Mutating a nanobody against odorant binding protein 20

Target, odorant binding protein 20: MFSLLVLGFLCGVSALTEEQQQIMESLHAECISQTGATEDMIVNARNGDFSEDNKLKCYMKCVFEELGVLDDDGKVDIDGILAMLPDEYKDVATTVFNKCGTQAGTDVCDAIFQTHKCYYAANSEHYFLP

Starting nanobody: QVQLQESGGGLVQAGGSLRLSCAKSGRGRLILAMGWFRQAPGKEREFVAAISRNDGSTNYADSVKGRFTILRDKGMNTAYLQMNSLEPEDTAVYYCAAEKFVPRRGGLEPFWGQGTQVTVSS

Predicted complex (target, then binder):
């Protein structure tokens, strides 16, 4: 067993849920740092209020990019995202991802932003943004 | 692909200091921890120090506590190892290591730099 956070590469992990939470917190912090998106923008987006601000759009791109689920053309790796999700959400997520694919946009940030809007419209109840 | 590149190694007199750097390059990928390992001639690679991204917590091998300090920049793009009070037994190749998130595995995987030589002479 190894813990990323206690001994670097040598300490055991107490729970997988704890590791997932740390990944989400790291994505949030890193992508705010890269883009300048505000906490209010992110909170509002979780509730379906998608500001047309490029900082938010590029925050959404940053999250996918840092997870390694964007290719060089900005196409979303749906299978990669599905592999990360708890089993109970995989069926719902597959439906949403197949419906939405990767949306078109004026640039990669906008394309990912439009993709997130599609996700929310397809299933607002399960929509998630770190 | 994400790569790690060490720098700052070299020859130093016993009692001296060196500062190693490890830079992440390539497309953005979440790195949750970085650290240093070392390998002296005829020995196995051993842990030296590690630092976490989120809270900056550190861990050290007993042999280097009080002499070495691991630091990182805010974005975990660079980790540093400040090595003070160097002794000949610190002579080794120092390897940077990082843990990255791998989506298809749903977890963290270590990866390594190429190493930088540190030689401490008396």
């Amino acid at each position: 067993m190894f813990s990323l956070l206690v001994l670097g590469f040598l300490c055991g992990v107490s729970a997988l849920t704890e590791e997932q939470q740390q990944i989400m917190e790291s994505l949030h912090a890193e992508c705010i740092s890269q883009t300048g998106a505000t906490e209010d923008m992110i909170v509002n987006a979780r509730n379906g209020d998608f500001s047309e601000d490029n900082k938010l759009k590029c925050y959404m791109k940053c999250v996918f990019e840092e997870l390694g689920v964007l290719d060089d053309d900005g196409k979303v790796d749906i299978d990669g995202i599905l592999a990360m999700l708890p089993d109970e959400y995989k069926d719902v997520a597959t439906t949403v991802f197949n419906k939405c694919g990767t949306q078109a946009g004026t640039d990669v940030c906008d394309a990912i932003f439009q993709t997130h809007k599609c996700y929310y419209a397809a299933n607002s109840e399960h929509y998630f943004l770190p | 692909q994400v790569q790690l590149q060490e720098s700052g190694g070299g020859l130093v007199q016993a009692g001296g200091s060196l500062r190693l750097s490890c830079a992440k390059s390539g497309r953005g990928r979440l790195i949750l921890a970085m650290g240093w390992f070392r390998q002296a001639p005829g020995k196995e690679r051993e842990f030296v120090a590690a630092i976490s991204r989120n809270d900056g917590s550190t861990n050290y091998a007993d042999s280097v506590k009080g002499r070495f300090t691991i630091l990182r920049d805010k974005g975990m793009n660079t980790a540093y190892l400040q090595m003070n009070s160097l002794e000949p037994e610190d002579t080794a190749v120092y390897y940077c290591a990082a843990e990255k998130f791998v989506p298809r595995r749903g977890g963290l995987e270590p990866f390594w730099g190429q190493g930088t030589q540190v030689t401490v002479s008396s």

Residues are numbered sequentially along each chain, with no antibody scheme. Every structure and outcome here came from computed models of the complex, and nothing was measured.

The site was mostly helical, with a hydrophobic patch (target I23, L27, L67, V69 and M84) and acidic residues nearby. Binder L30 in CDR1 and F101 and P103 in CDR3 covered the patch, while binder R53 in CDR2 and R104 in CDR3 formed salt bridges with target E30 and D77, respectively. Each candidate was made from the best design up to that point, the current lead.

The first candidate was R104→Y, replacing the CDR3 arginine that paired with target D77. It was a better predicted binder and became the current lead. The tyrosine hydrogen-bonded to D77 and the backbone of target G80, and lay against target D79, G80 and A83. Its ring probably added surface contact while its hydroxyl kept a polar link. The pose also shifted: binder R27 gained a salt bridge to target E65 and binder R29 a backbone hydrogen bond to target E66, while binder L32 left target I23 and binder N54 lost its bond to the target Q22 backbone.

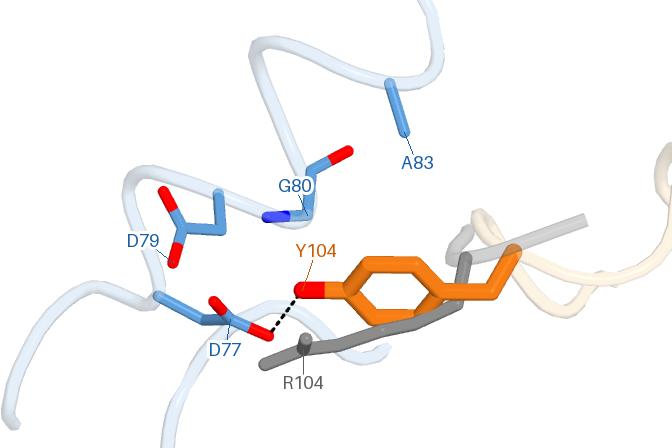
R104→Y, with the old side chain in gray, the new one in orange, and target D77, D79, G80 and A83 in blue. In every panel, a dashed line is a polar contact in that particular model; only those that persist from model to model count as bonds in the text.

P103→I changed the neighboring proline, which rested on target V69, G80 and M84. The result was a far poorer predicted binder, with no reliable placement on the target. Isoleucine is also hydrophobic, so the proline's compact ring and its restraint on the backbone may have been what mattered.

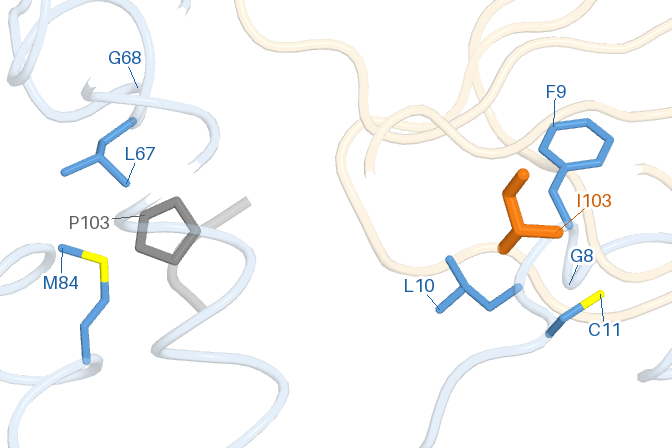
P103→I overlaid on the earlier design's pose, with target residues including L67, G68 and M84.

R53→E + Y104→W reversed the charge facing target E30 and enlarged the ring lying along target D79, G80 and A83. This candidate was a much poorer predicted binder, and its pose was uncertain. Glutamate would be expected to repel E30, and tryptophan lacks tyrosine's hydroxyl, but neither mutation was tested alone.

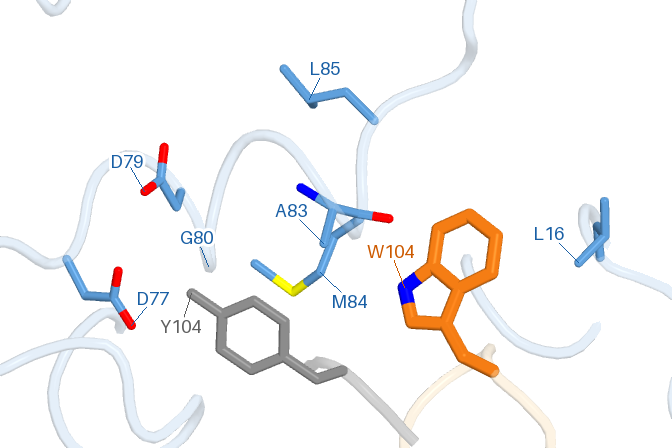
Y104→W overlaid on the earlier design's pose, with target residues including D77, D79, G80 and A83.

A98→L + Y104→L altered a CDR3 alanine with no steady target contact, along with the tyrosine bonded to target D77 and G80. Together they made a far poorer predicted binder that could not be placed with confidence. Leucine at 104 offered neither a flat ring nor a polar tip, and leucine at 98 may have crowded the loop's base. Either could have been responsible.

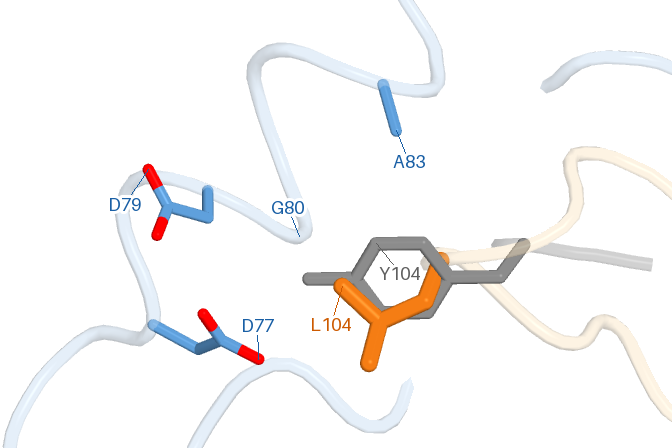
Y104→L beside target D77, D79, G80 and A83.

E99→Y replaced a CDR3 glutamate that touched target F9 in the current lead. It came out a poorer predicted binder. The tyrosine met target V6 instead, the pose moved, and binder R27 lost a salt bridge to target D72. Contact near the target's N-terminus apparently did not make up for the disturbance at the main site.

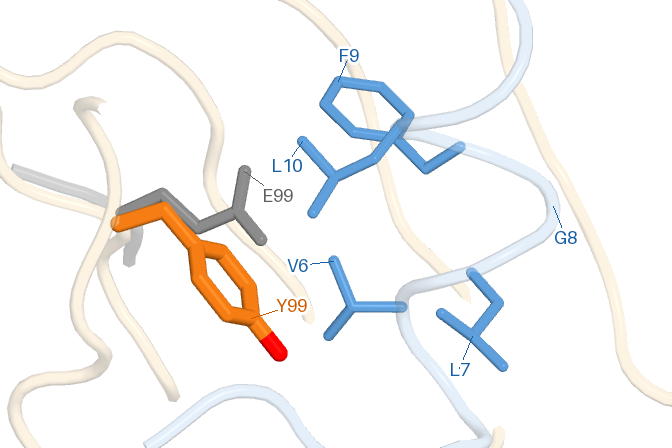
E99→Y with target V6, L7, G8, F9 and L10.

L30→F went into CDR1, where the leucine nestled against target S26, L27 and E66 and hydrogen-bonded to E66 through its backbone. This was a much poorer predicted binder, without a dependable pose. A rigid aromatic ring may not have fitted the space while letting the backbone stay close to E66.

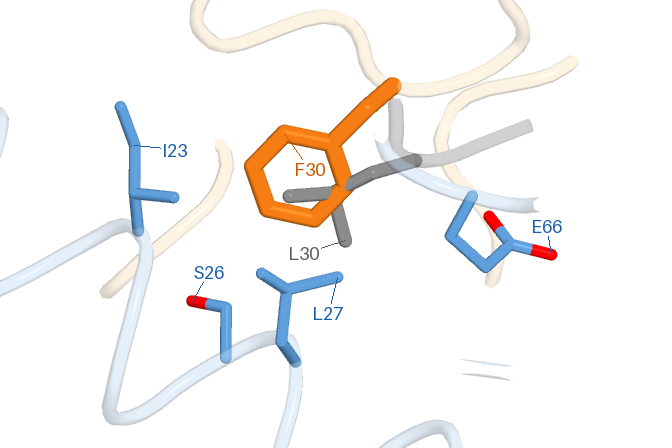
L30→F among target I23, S26, L27 and E66.

Y104→S put a small polar residue in place of the tyrosine that bonded to target D77 and covered D79, G80 and A83. Serine gave a poorer predicted binder, and its contacts were too uncertain to read. A hydroxyl alone seemed insufficient, presumably because the ring supplied both reach and packing.

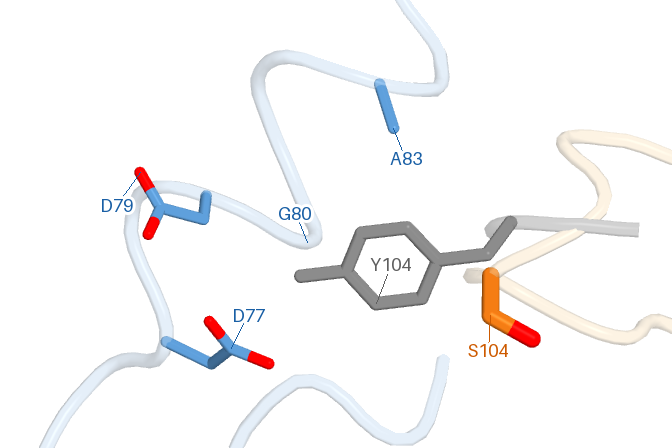
Y104→S with target D77, D79, G80 and A83.

P103→A trimmed the proline seated on target V69, G80 and M84. The candidate was a far poorer predicted binder with an unresolved pose. Both a larger and a smaller hydrophobic residue had now fared badly here, which suggested that proline itself helped shape CDR3 for the site.

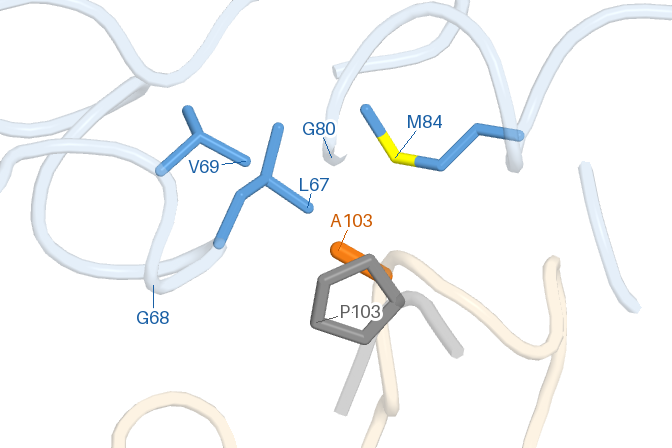
P103→A near target L67, G68, V69, G80 and M84.

G107→V added a branched side chain at a CDR3 position with no consistent target contact. It yielded a poorer predicted binder and no trustworthy pose. Contacts did not explain this, though valine tolerates fewer backbone conformations than glycine and may have strained the loop.

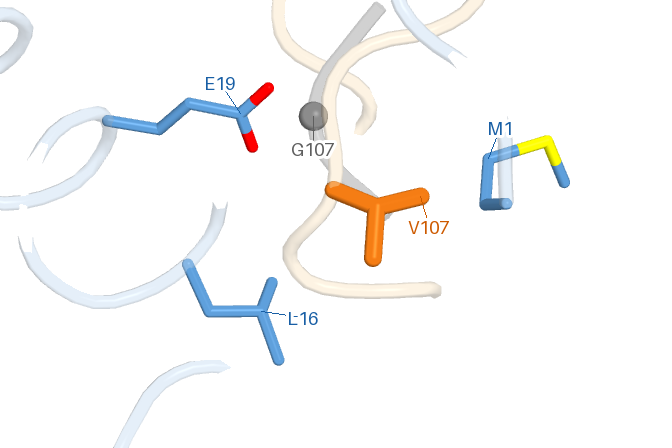
G107→V with target M1, L16 and E19.

R29→A + S52→K shortened a CDR1 arginine that touched target G68 and bonded through its backbone to target E66, and lengthened a CDR2 serine with no lasting target contact. The pair made a better predicted binder, and both joined Y104 in the current lead. A29 kept the backbone bond but lost the G68 contact, and K52 found no steady partner. The arginine side chain thus looked dispensable, but the contacts did not explain the gain, and neither mutation could be credited alone.

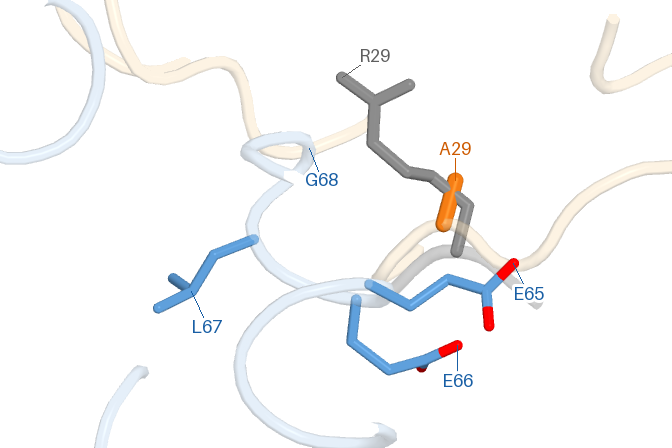
R29→A beside target E65, E66, L67 and G68.

L30→Y replaced the leucine tucked against target S26, L27 and E66, backbone bonded to backbone with E66. A far poorer predicted binder resulted, with no convincing placement. Taken with phenylalanine, this pointed to a space suited to an aliphatic side chain and probably too tight for a ring.

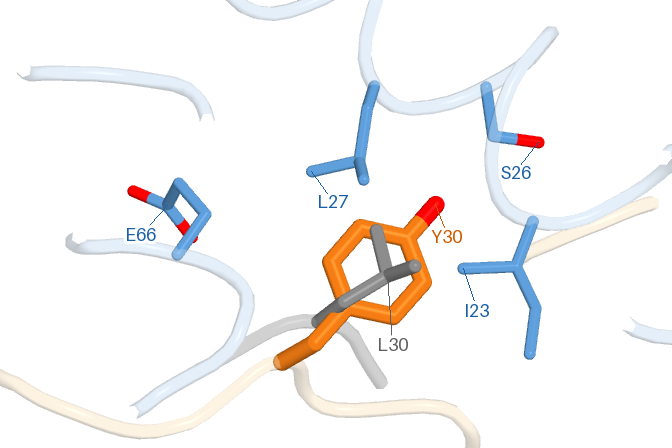
L30→Y among target I23, S26, L27 and E66.

A29→S + F101→D changed the alanine whose backbone bonded to target E66 and the CDR3 phenylalanine lying on target I23, L67 and M84. This was a much poorer predicted binder, and no reliable pose emerged. Putting a charge on the hydrophobic patch of an otherwise acidic site was the likelier cause, although the serine's part was not isolated.

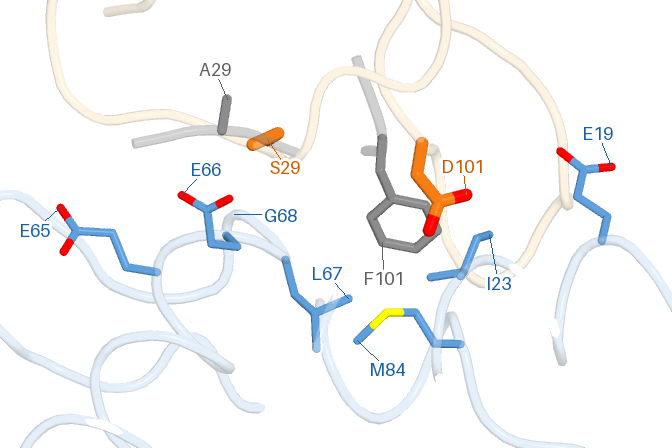
A29→S + F101→D overlaid on the earlier design's pose, with target residues including I23, E66, L67 and M84.

A98→F placed a large ring at the base of CDR3, where alanine had no regular target contact. It proved a far poorer predicted binder. The ring only grazed target L4. Binder F47 picked up target L7 and binder N54 bonded to target S26, but binder R27 lost its hydrogen bonds to the target L70 and D71 backbone, and binder A29 lost its bond to target E66. Bulk at 98 may have unsettled CDR1 indirectly, consistent with the earlier candidate carrying leucine there.

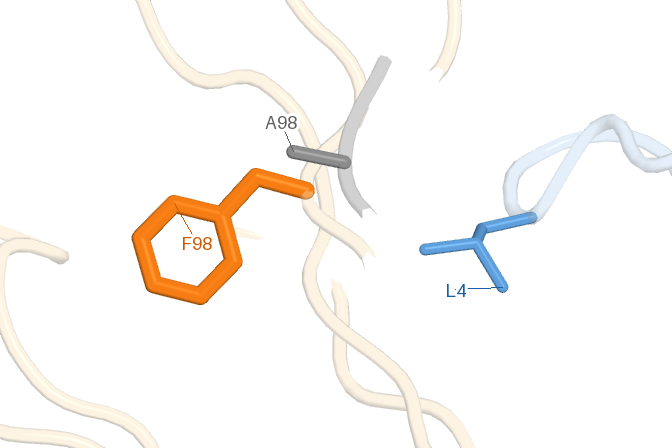
A98→F with target L4.

P110→Y swapped a proline late in CDR3 that had no stable contact with the target. The outcome was a much poorer predicted binder. Tyrosine found no steady partner either, the pose shifted, and binder R27 lost its bonds to the target L70 and D71 backbone and its salt bridge to D72. The proline may have supported the interface by holding the loop's shape.

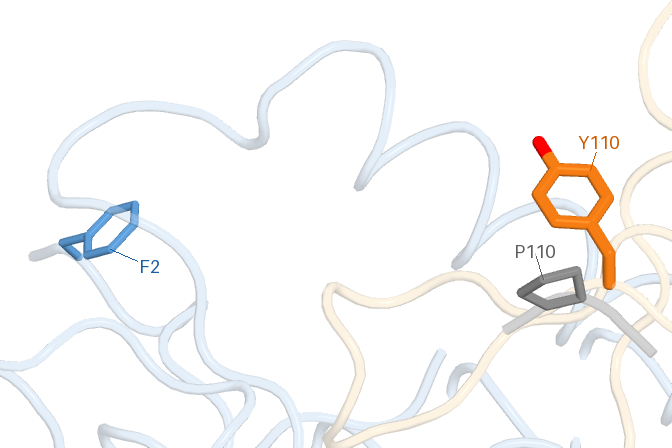
P110→Y with target F2.

M34→W enlarged a CDR1 methionine that made no persistent target contact. That gave a poorer predicted binder. Tryptophan likewise did not engage the target, and binder R27 again lost its links to target L70, D71 and D72. This position usually points into a nanobody's core, so extra bulk could have displaced the loop.

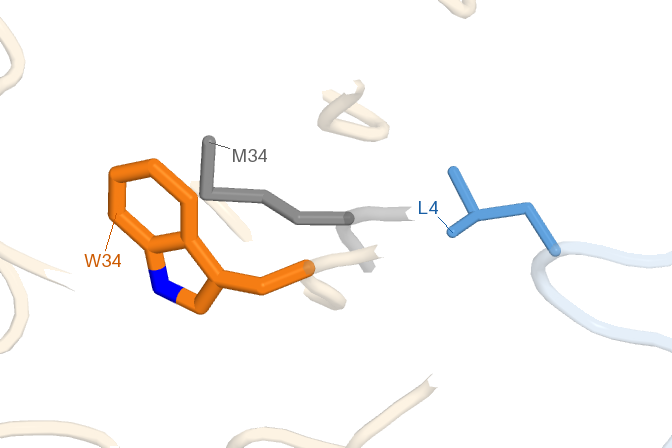
M34→W with target L4.

G106→W put a large aromatic side chain on a CDR3 glycine with no steady target contact. It was a better predicted binder and became the current lead. The tryptophan packed against target L16, Q20, I23, M24 and M84 and hydrogen-bonded to the M84 backbone. The pose shifted and binder L30 lost touch with target S26, but covering more of the hydrophobic surface probably outweighed that.

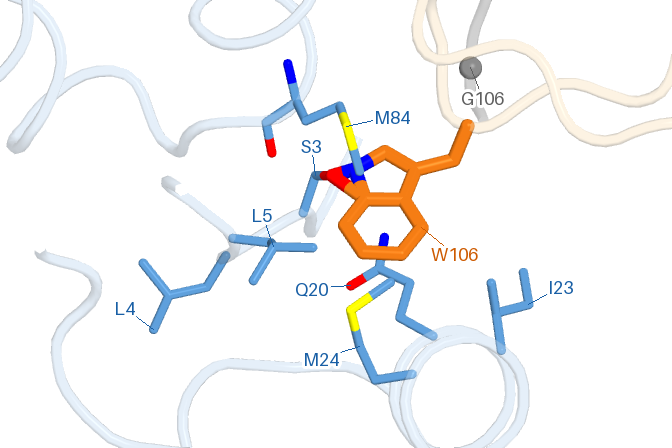
G106→W with target residues including Q20, I23, M24 and M84.

The best design overall carried R29→A + S52→K + R104→Y + G106→W. It was a far better predicted binder than the starting nanobody, with a confidently modelled interface.

Final nanobody: QVQLQESGGGLVQAGGSLRLSCAKSGRGALILAMGWFRQAPGKEREFVAAIKRNDGSTNYADSVKGRFTILRDKGMNTAYLQMNSLEPEDTAVYYCAAEKFVPYRWGLEPFWGQGTQVTVSS

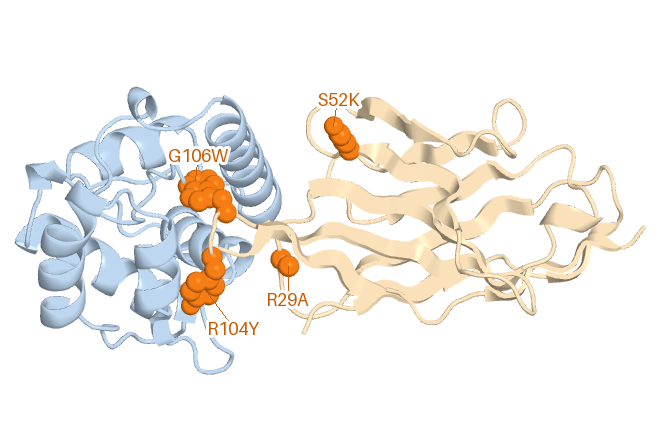
The whole final complex, with the target in pale blue, the binder in pale orange, and side chains that differ from the start as orange spheres.

The predictions favored a CDR3 that covered the target's hydrophobic patch: F101 on target I23, L67 and M84, proline at 103 on V69, G80 and M84, and tryptophan at 106 extending toward L16 and M24. At binder position 104 they favored tyrosine, which combined packing with hydrogen bonds to target D77 and G80. In CDR1 they favored leucine at 30, with the backbones of 29 and 30 bonded to target E66. Arginines served the acidic residues, binder R27 pairing with target E65 and D72 and binder R53 with target E30.

The predictions disfavored aromatics at binder position 30, serine at 104, tyrosine at 99, replacement of the prolines at 103 and 110, and added bulk at 34, 98 and 107. Acidic residues at 53 and 101 also looked unsuitable, though each appeared only alongside another mutation. Added bulk was favored where it reached the hydrophobic patch and left binder R27's polar contacts in place.